Reading substitutions in a minibinder against a hemerythrin-like protein

The target is a hemerythrin-like domain-containing protein from Herbaspirillum, possibly just one domain of it. Its binding site is almost entirely helical, with nonpolar side chains bordered by charged ones.

Target sequence: MVPSADRVVSLAPSGDNPPLAQRIPALLAEMDAEHREVLESVAALAVVPPTQFAAAYGALVAQIEQGFREEEKMMDAIGYSEIRAHRRDHAELLALLHRLRPYLEDGNAPLADIVMGMIPAMLVRHMAGMDQALALALRMQGGAAERH

Starting binder, 93 residues: HEDEEDEEEREKEEYDEAADELHEEQIELLDEIVDGLDESDDPEEAAEEARKKLKKLFEKIDGALAKAVKDSPPLYSFFKRWIRRFAEKWKIR

Predicted complex (target, then binder):
């Protein structure tokens, strides 16, 4: 799993203390990669066999939750002014995803189809709105440091 | 001309507000769907009611979010493919 590799890299020999400004391009690339991976997982979920849907949905929710945690670390690192609104959006989406889970585990195929018609739009809106604003804030931090 | 730049800013704000309003409608719709499933003894009827509401919202999703994602080519590409796939799945009776 990608999260396990990231946590190992943050240990001693991998240079876990570079200045934040020098890490910003890598953080932006990680956000883009995570977005792509989540959207690919959503696309795969739409075609997974019904007997595997509940497990795949749970894995997707865990993947989304981990990505949100990484974004919140980025926001903490730069003192992001919109962190409360961004965290609230994360919490709202996760709460909905978790609330739907028991119904999907009971094998409600019509509900699964309806949910799959809405979740991608919600993720794309979050990524295109709040995550792009975060990406801009990260770029401004890197640009200001480079002018020194 | 400077008037064009001010118009661009106003359009962006209206656009962001529309996307946020749509998001709130999506949250409310999902809550209604789940509540309806909890309360219904007829799951097929509850699902059909949800499909009608989702279909109305889908038309707003396509219009409002297409502009929101246009500045991110990877998101725009995924969104357009997803919208097309979803429309094929739900508009064919």
């Amino acid at each position: 799993m990608v999260p396990s590799a990231d946590r190992v890299v943050s240990l001693a020999p991998s240079g876990d203390n570079p200045p934040l400004a020098q890490r910003i391009p890598a953080l932006l690339a990680e956000m883009d990669a995570e977005h792509r991976e989540v959207l690919e997982s959503v696309a795969a979920l739409a075609v997974v066999p019904p007997t595997q849907f509940a497990a795949a949905y749970g894995a997707l929710v865990a993947q989304i939750e981990q990505g949100f945690r990484e974004e919140e670390k980025m926001m903490d690192a730069i003192g992001y002014s919109e962190i409360r609104a961004h965290r609230r959006d994360h919490a709202e989406l996760l709460a909905l995803l978790h609330r739907l889970r028991p119904y999907l585990e009971d094998g409600n195929a019509p509900l699964a189809d309806i949910v799959m018609g809405m979740i991608p739009a919600m993720l794309v809106r979050h990524m295109a709105g709040m995550d792009q604003a975060l990406a801009l804030a990260l770029r401004m931090q890197g640009g200001a440091a480079e002018r020194h | 001309h400077e008037d064009e730049e001010d118009e661009e800013e106003r359009e962006k704000e209206e656009y962001d507000e529309a996307a946020d309003e749509l998001h709130e409608e999506q949250i409310e719709l999902l809550d209604e769907i789940v509540d309806g499933l909890d309360e219904s003894d007829d799951p097929e009827e509850a699902a059909e009611e949800a499909r009608k509401k989702l279909k109305k919202l889908f038309e707003k999703i396509d219009g409002a979010l297409a502009k929101a994602v246009k500045d991110s080519p990877p998101l725009y590409s995924f969104f357009k493919r997803w919208i097309r796939r979803f429309a094929e799945k739900w508009k064919i009776r």

All structures and outcomes here are computed by structure prediction, and no binding has been measured.

The binder uses three helices. Helix 1 lies along target L96, R99, Y103, M118, M122 and R125; helix 2 meets target I114, M118 and A121; and helix 3 covers target L39 and the stretch from D113 to A128. Each mutant is compared with the template, the best design so far. Substitutions always refer to the binder.

1. What does F86Y/K89Q do in helix 3? Prediction: a loss. Y86 keeps the old ring's contact with target G117 and also reaches M116. However, K89 forms a salt bridge with target D113, whereas neutral Q89 has no lasting partner. The missing charge pair is a plausible cause, though neither substitution is tested alone.

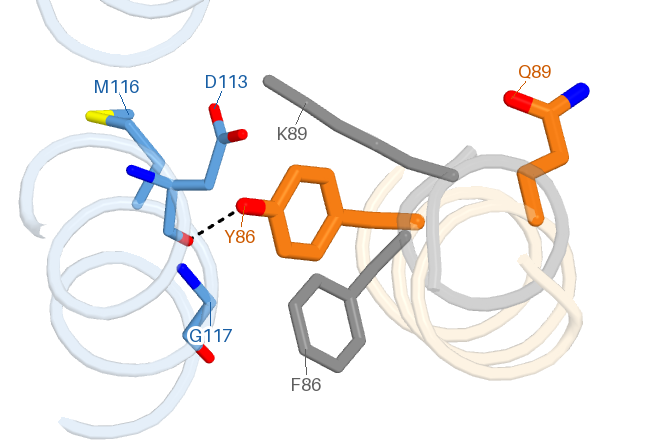
F86Y/K89Q beside target D113, M116 and G117, with old side chains gray, new ones orange and target residues blue. Here and below, any dashes link polar atoms that lie close in one sampled model; the text follows the consensus of the predictions, so the two can differ.

2. How does A68L/F78A, in helices 2 and 3, compare? Prediction: it comes out behind. L68 turns a marginal contact with target A128 into real packing, but A78 cannot reach target L39, P120 and V124 as the ring does. Contacts rearrange elsewhere, and binder D20 loses its salt bridge to target R125. Uncovering the nonpolar patch probably outweighs the additions.

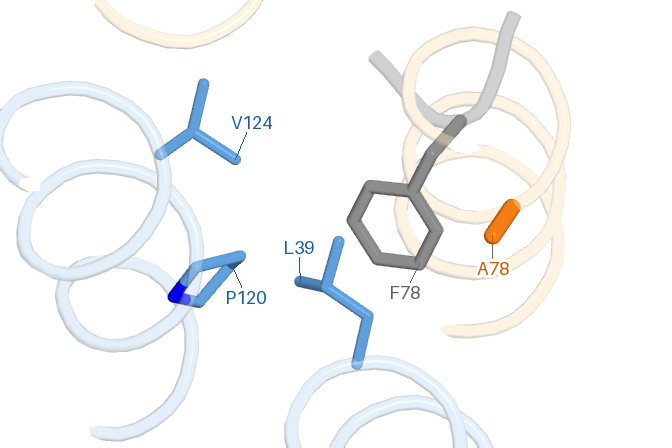
F78A with target L39, P120 and V124.

3. What follows from Q26M/L37F in helix 1? Prediction: a gain. M26 keeps glutamine's contacts with target M118 and M122 and adds A121, placing a flexible nonpolar chain on a nonpolar surface. L37 meets only target L111, while the broader F37 also covers N108, P110 and I114. Either or both could be responsible, and this mutant becomes the template.

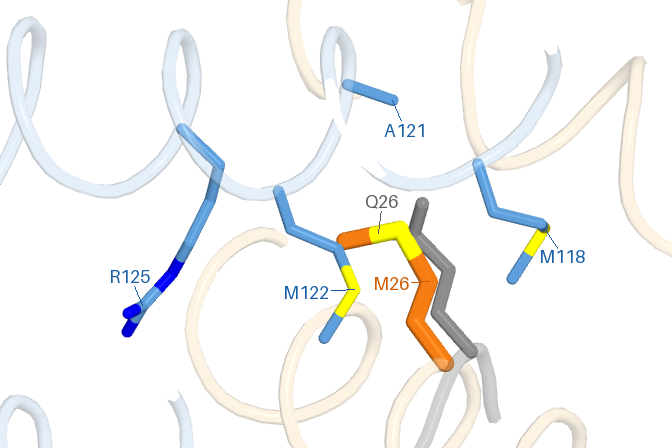
Q26M with target M118, A121, M122 and R125.

4. What is the effect of M26L/A50L? Prediction: a large loss. The calculation cannot place this binder reliably, so its contacts are unknown. In the template, M26 lies against target M118, A121 and M122, and A50 in helix 2 rests on target I114. Branched leucine may fit the first spot poorly or crowd the second.

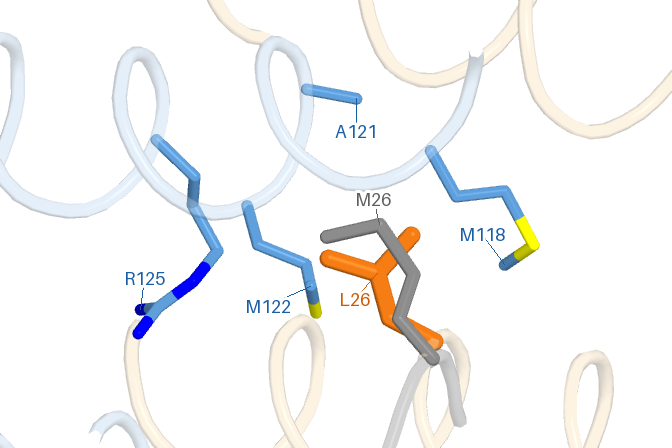
M26L with target M118, A121, M122 and R125.

5. How does D38F/F86S fare? Prediction: it is strongly disfavored. At the end of helix 1, F38 still leans on target Y103 but cannot make aspartate's hydrogen bond to it. Small, polar S86 only grazes target G117, where the ring lay snugly, and binder F37 leaves target I114. Glycine exposes a flat stretch of helix, which probably needs a large side chain to cover it.

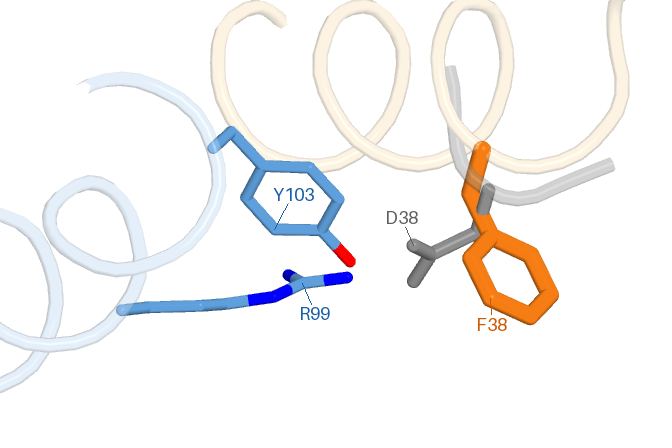
D38F with target R99 and Y103.

6. What happens with P43L in helix 2? Prediction: essentially no change. The proline has no stable contact, and leucine just brushes target N108. A hydrogen bond appears between binder H23 and target D89 without a clear benefit. Position 43 seems peripheral, and the template stays.

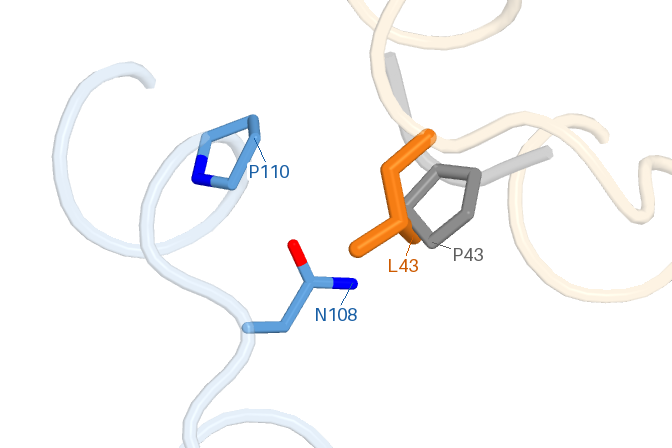
P43L with target N108 and P110.

7. Where does L29V/L54I/F78H stand? Prediction: affinity is computed to be lower. Shorter V29 no longer reaches target M118, although I54 keeps that contact and adds I114. H78 retains only target L39, giving up V42, P120 and V124, and binder F37 and A50 both leave target I114. A smaller, more polar ring may suit the nonpolar patch less well, but the other substitutions could contribute.

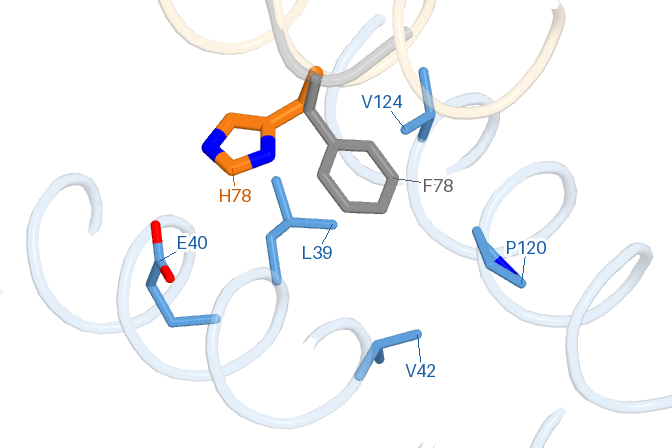
F78H with target L39, E40, V42, P120 and V124.

8. What does I27V/L65F bring? Prediction: it is expected to hurt. In helix 1, V27 trades isoleucine's contacts with target E92 and M122 for L96. In helix 2, F65 meets the same target A121 and R125 as leucine, so the extra bulk finds no new partner. Binder F37 also loses target I114. This mutant alone cannot separate the two effects.

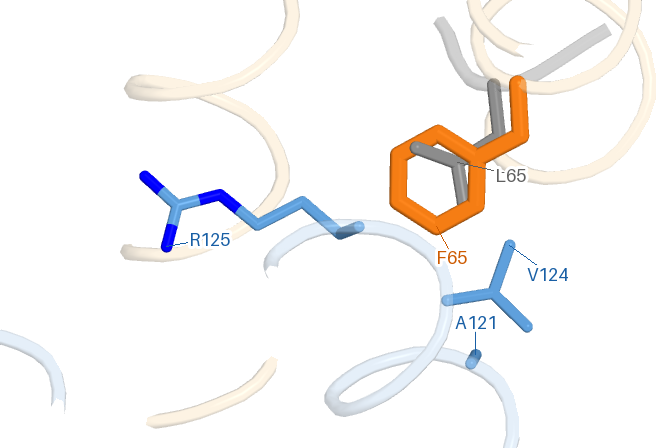
L65F with target A121, V124 and R125.

9. What is the result of V34A/A47L/W82L? Prediction: it falls far behind, with no dependable binding arrangement. In the template, V34 contacts target R99 and Y103, and A47 sits against target P110. W82 covers target G117, P120 and A121 while hydrogen bonding to the backbone of M116. Leucine offers neither that broad face nor a hydrogen bond donor in its side chain, making W82L a reasonable suspect, though crowding at 47 is also possible.

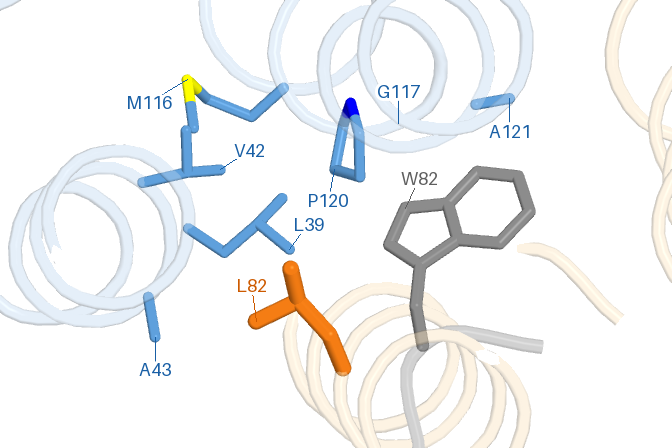
W82L with target L39, V42, A43, M116, G117, P120 and A121.

10. How does the calculation treat V34L/V69A/F78R? Prediction: a large loss. L34 adds target L100 and L111 to valine's R99 and Y103. Meanwhile, A69 gives up faint contacts with target V124 and A128, and R78 lets go of the whole patch around target L39 and P120. Binder L65 also loses target R125. A charged side chain is probably a poor replacement for the ring, and extra contacts at 34 do not rescue the mutant.

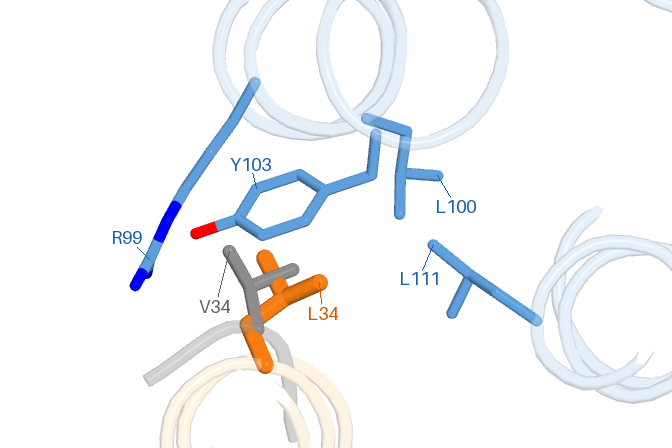
V34L with target R99, L100, Y103 and L111.

11. What comes of L29F/L65V/F78L? Prediction: it is heavily disfavored, and its position on the target is uncertain. The template has L29 on target M118, L65 on target A121 and R125, and F78 on target L39, V42, P120 and V124. All three replacements are nonpolar, which suggests that size and shape matter as well as hydrophobicity.

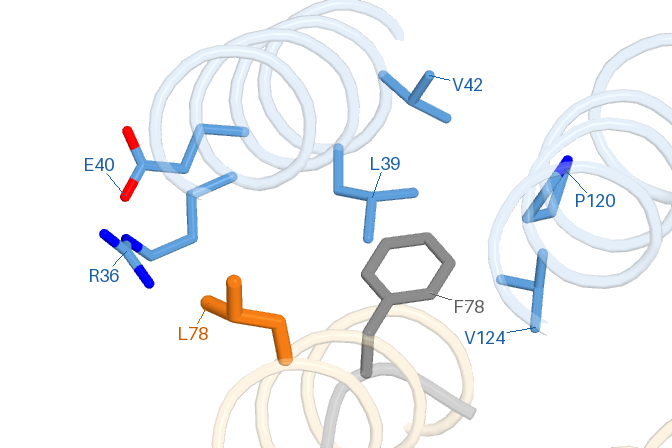
F78L with target R36, L39, E40, V42, P120 and V124.

12. And V34A/F78W/F86W? Prediction: far lower computed affinity, again without a trustworthy complex. The mutant shortens the side chain facing target R99 and Y103 and enlarges the rings over target P120 and G117. The tryptophans may overfill spaces that phenylalanine fits, but no single substitution can be blamed.

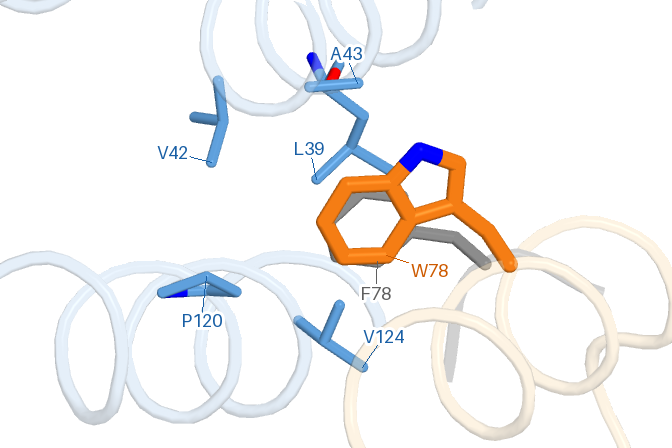
F78W with target L39, V42, A43, P120 and V124.

13. What does E24D/R85Q change? Prediction: the result is about level with the template. E24 in helix 1 has no persistent contact, while D24 sits near the like charge of target E92. In helix 3, Q85 drops arginine's glancing contact with target A46. Neither position appears to carry much of the interface.

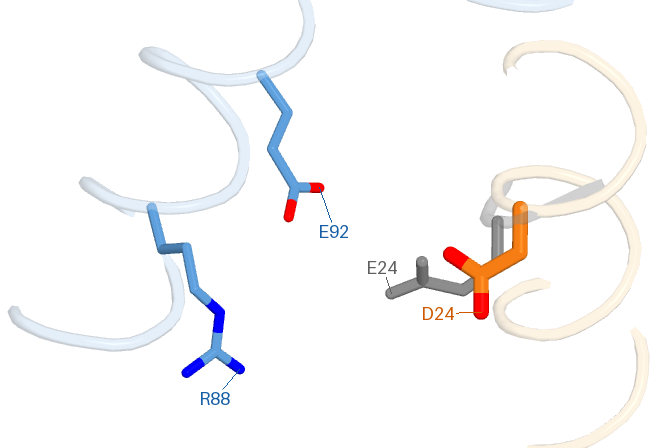
E24D with target R88 and E92.

14. How does A64V in helix 2 perform? Prediction: it comes out ahead. Neither alanine nor valine makes a steady contact with the target, so the interface does not explain the result. Valine might improve packing within the binder, but that is conjecture. A64V joins the template.

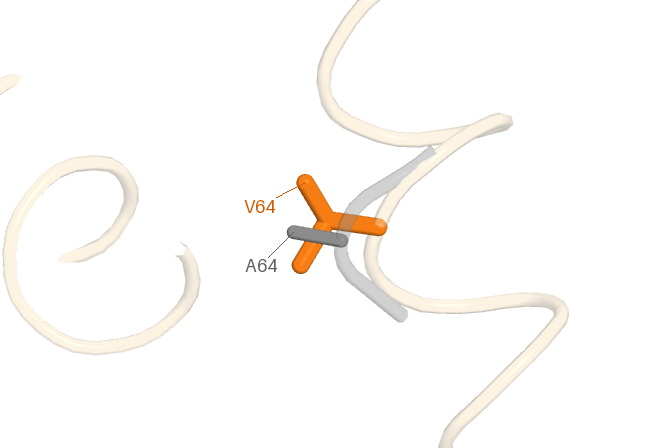
A64V, with no target residue close enough to be drawn.

15. What does L65F do by itself? Prediction: a loss. As in mutant 8, the ring meets target A121 and R125, just as leucine does. This time the effect belongs to L65F alone. The unchanged partners do not reveal why, although a rigid ring may fit this spot less comfortably.

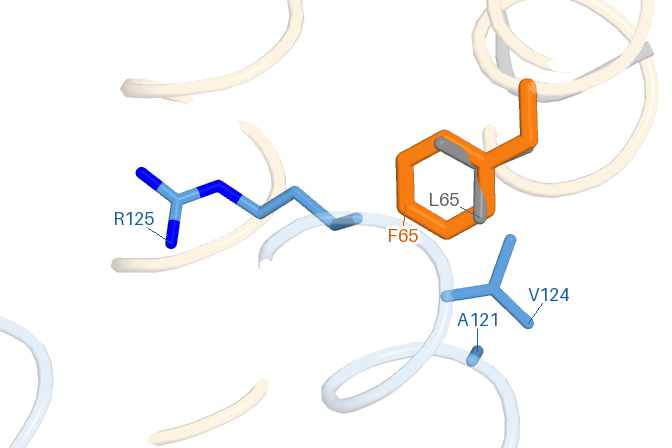
L65F with target A121, V124 and R125.

16. How does A47L/L57I/F78H compare? Prediction: it is expected to hurt greatly. L47 presses on target P110, which alanine only skims, while binder F37 loses that same residue and may be displaced. Position 57 has no steady target contact before or after. H78 loses the ring's hold on target L39, P120 and V124, echoing its weaker coverage in mutant 7.

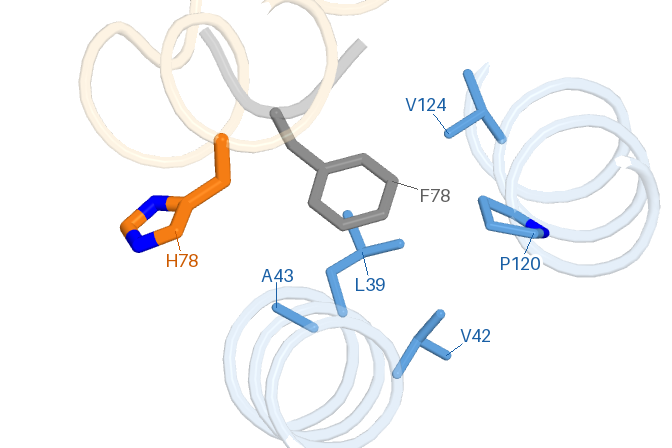
F78H with target L39, V42, A43, P120 and V124.

17. What is the outcome of V34A/L75E/F79A? Prediction: a large gain. A34 keeps target Y103 and exchanges R99 for L111. In helix 3, E75 trades leucine's packing on target M127 and A128 for a salt bridge with R36. A79 settles against target P120 and V124, whereas phenylalanine only grazes V124, suggesting that smaller side chains allow a closer approach. Binder Y15 gains a hydrogen bond to the backbone of target R125 and packs on A128. Binder D20 and D35 lose their salt bridges to target R125 and R99, and D20 nears the like charge of target D89. Credit belongs to the combination, especially as V34A also appears in mutants 9 and 12. All three substitutions enter the template.

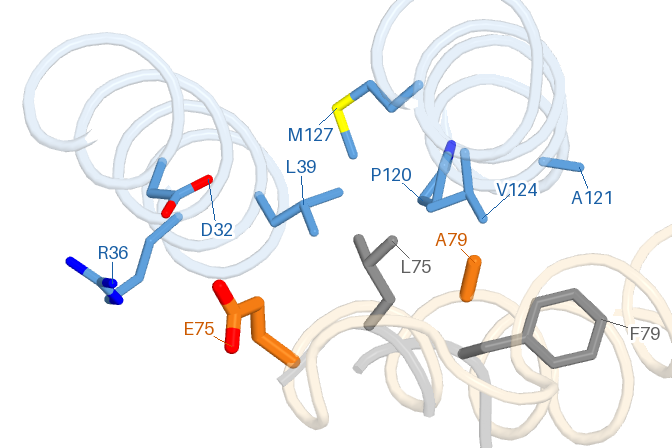
L75E/F79A with target D32, R36, L39, P120, A121, V124 and M127.

18. What does L30I do in helix 1? Prediction: it is strongly disfavored. Isoleucine keeps leucine's contacts with target L96, M118 and M122 and adds R99 and L100, but the binder shifts. Despite new contacts elsewhere, binder Y15 loses target R125 and A128, and binder A19 loses R125. Branching nearer the backbone probably changes how the helix sits.

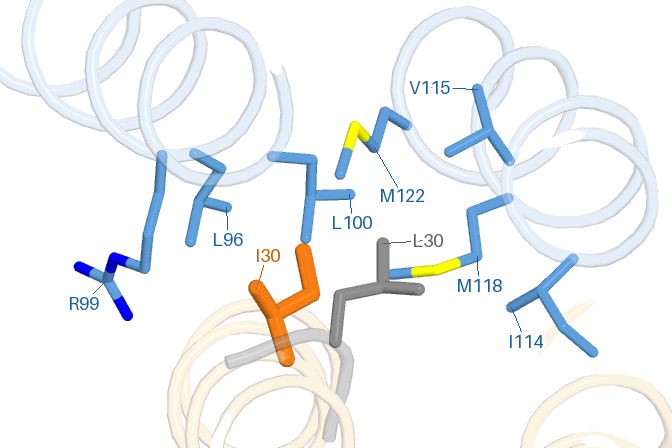
L30I with target L96, R99, L100, I114, V115, M118 and M122.

The best design is mutant 17, which carries Q26M/V34A/L37F/A64V/L75E/F79A. It comes out far ahead of the start in the prediction, with a confidently modelled interface.

Final sequence: HEDEEDEEEREKEEYDEAADELHEEMIELLDEIADGFDESDDPEEAAEEARKKLKKLFEKIDGVLAKAVKDSPPEYSFAKRWIRRFAEKWKIR

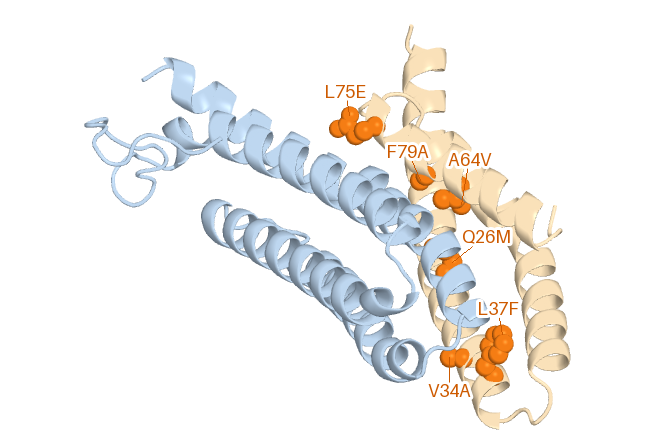
The whole final complex, with the target pale blue, the binder pale orange and side chains that differ from the start as orange spheres.

What does this target want from a binder? The predictions favor well-fitted nonpolar side chains across its center: binder M26 and L30 on target M118 and M122, L54 on target I114 and M118, and L65 on target A121. Aromatic rings suit the flanking surfaces, with binder F37 near target P110 and L111, F78 on target L39 and P120, and W82 and F86 over target G117. Every mutant replacing F78 falls behind, though each includes other substitutions.

Around these, the favored design has polar partners: binder D31 for target R99, E75 for target R36, K89 for target D113, and Y15 and H23 for target R125. Alanines at 34 and 79 are favored together with E75, and valine at 64 is favored without contacting the target.

The clearest substitutions to avoid are L30I and L65F, each disfavored alone. Grouped results also argue against leucine at 47 or 82, serine at 86, and removing the charge at 89. Throughout, the predictions favor side chains that fit the local shape, and extra contacts alone do not ensure a predicted gain.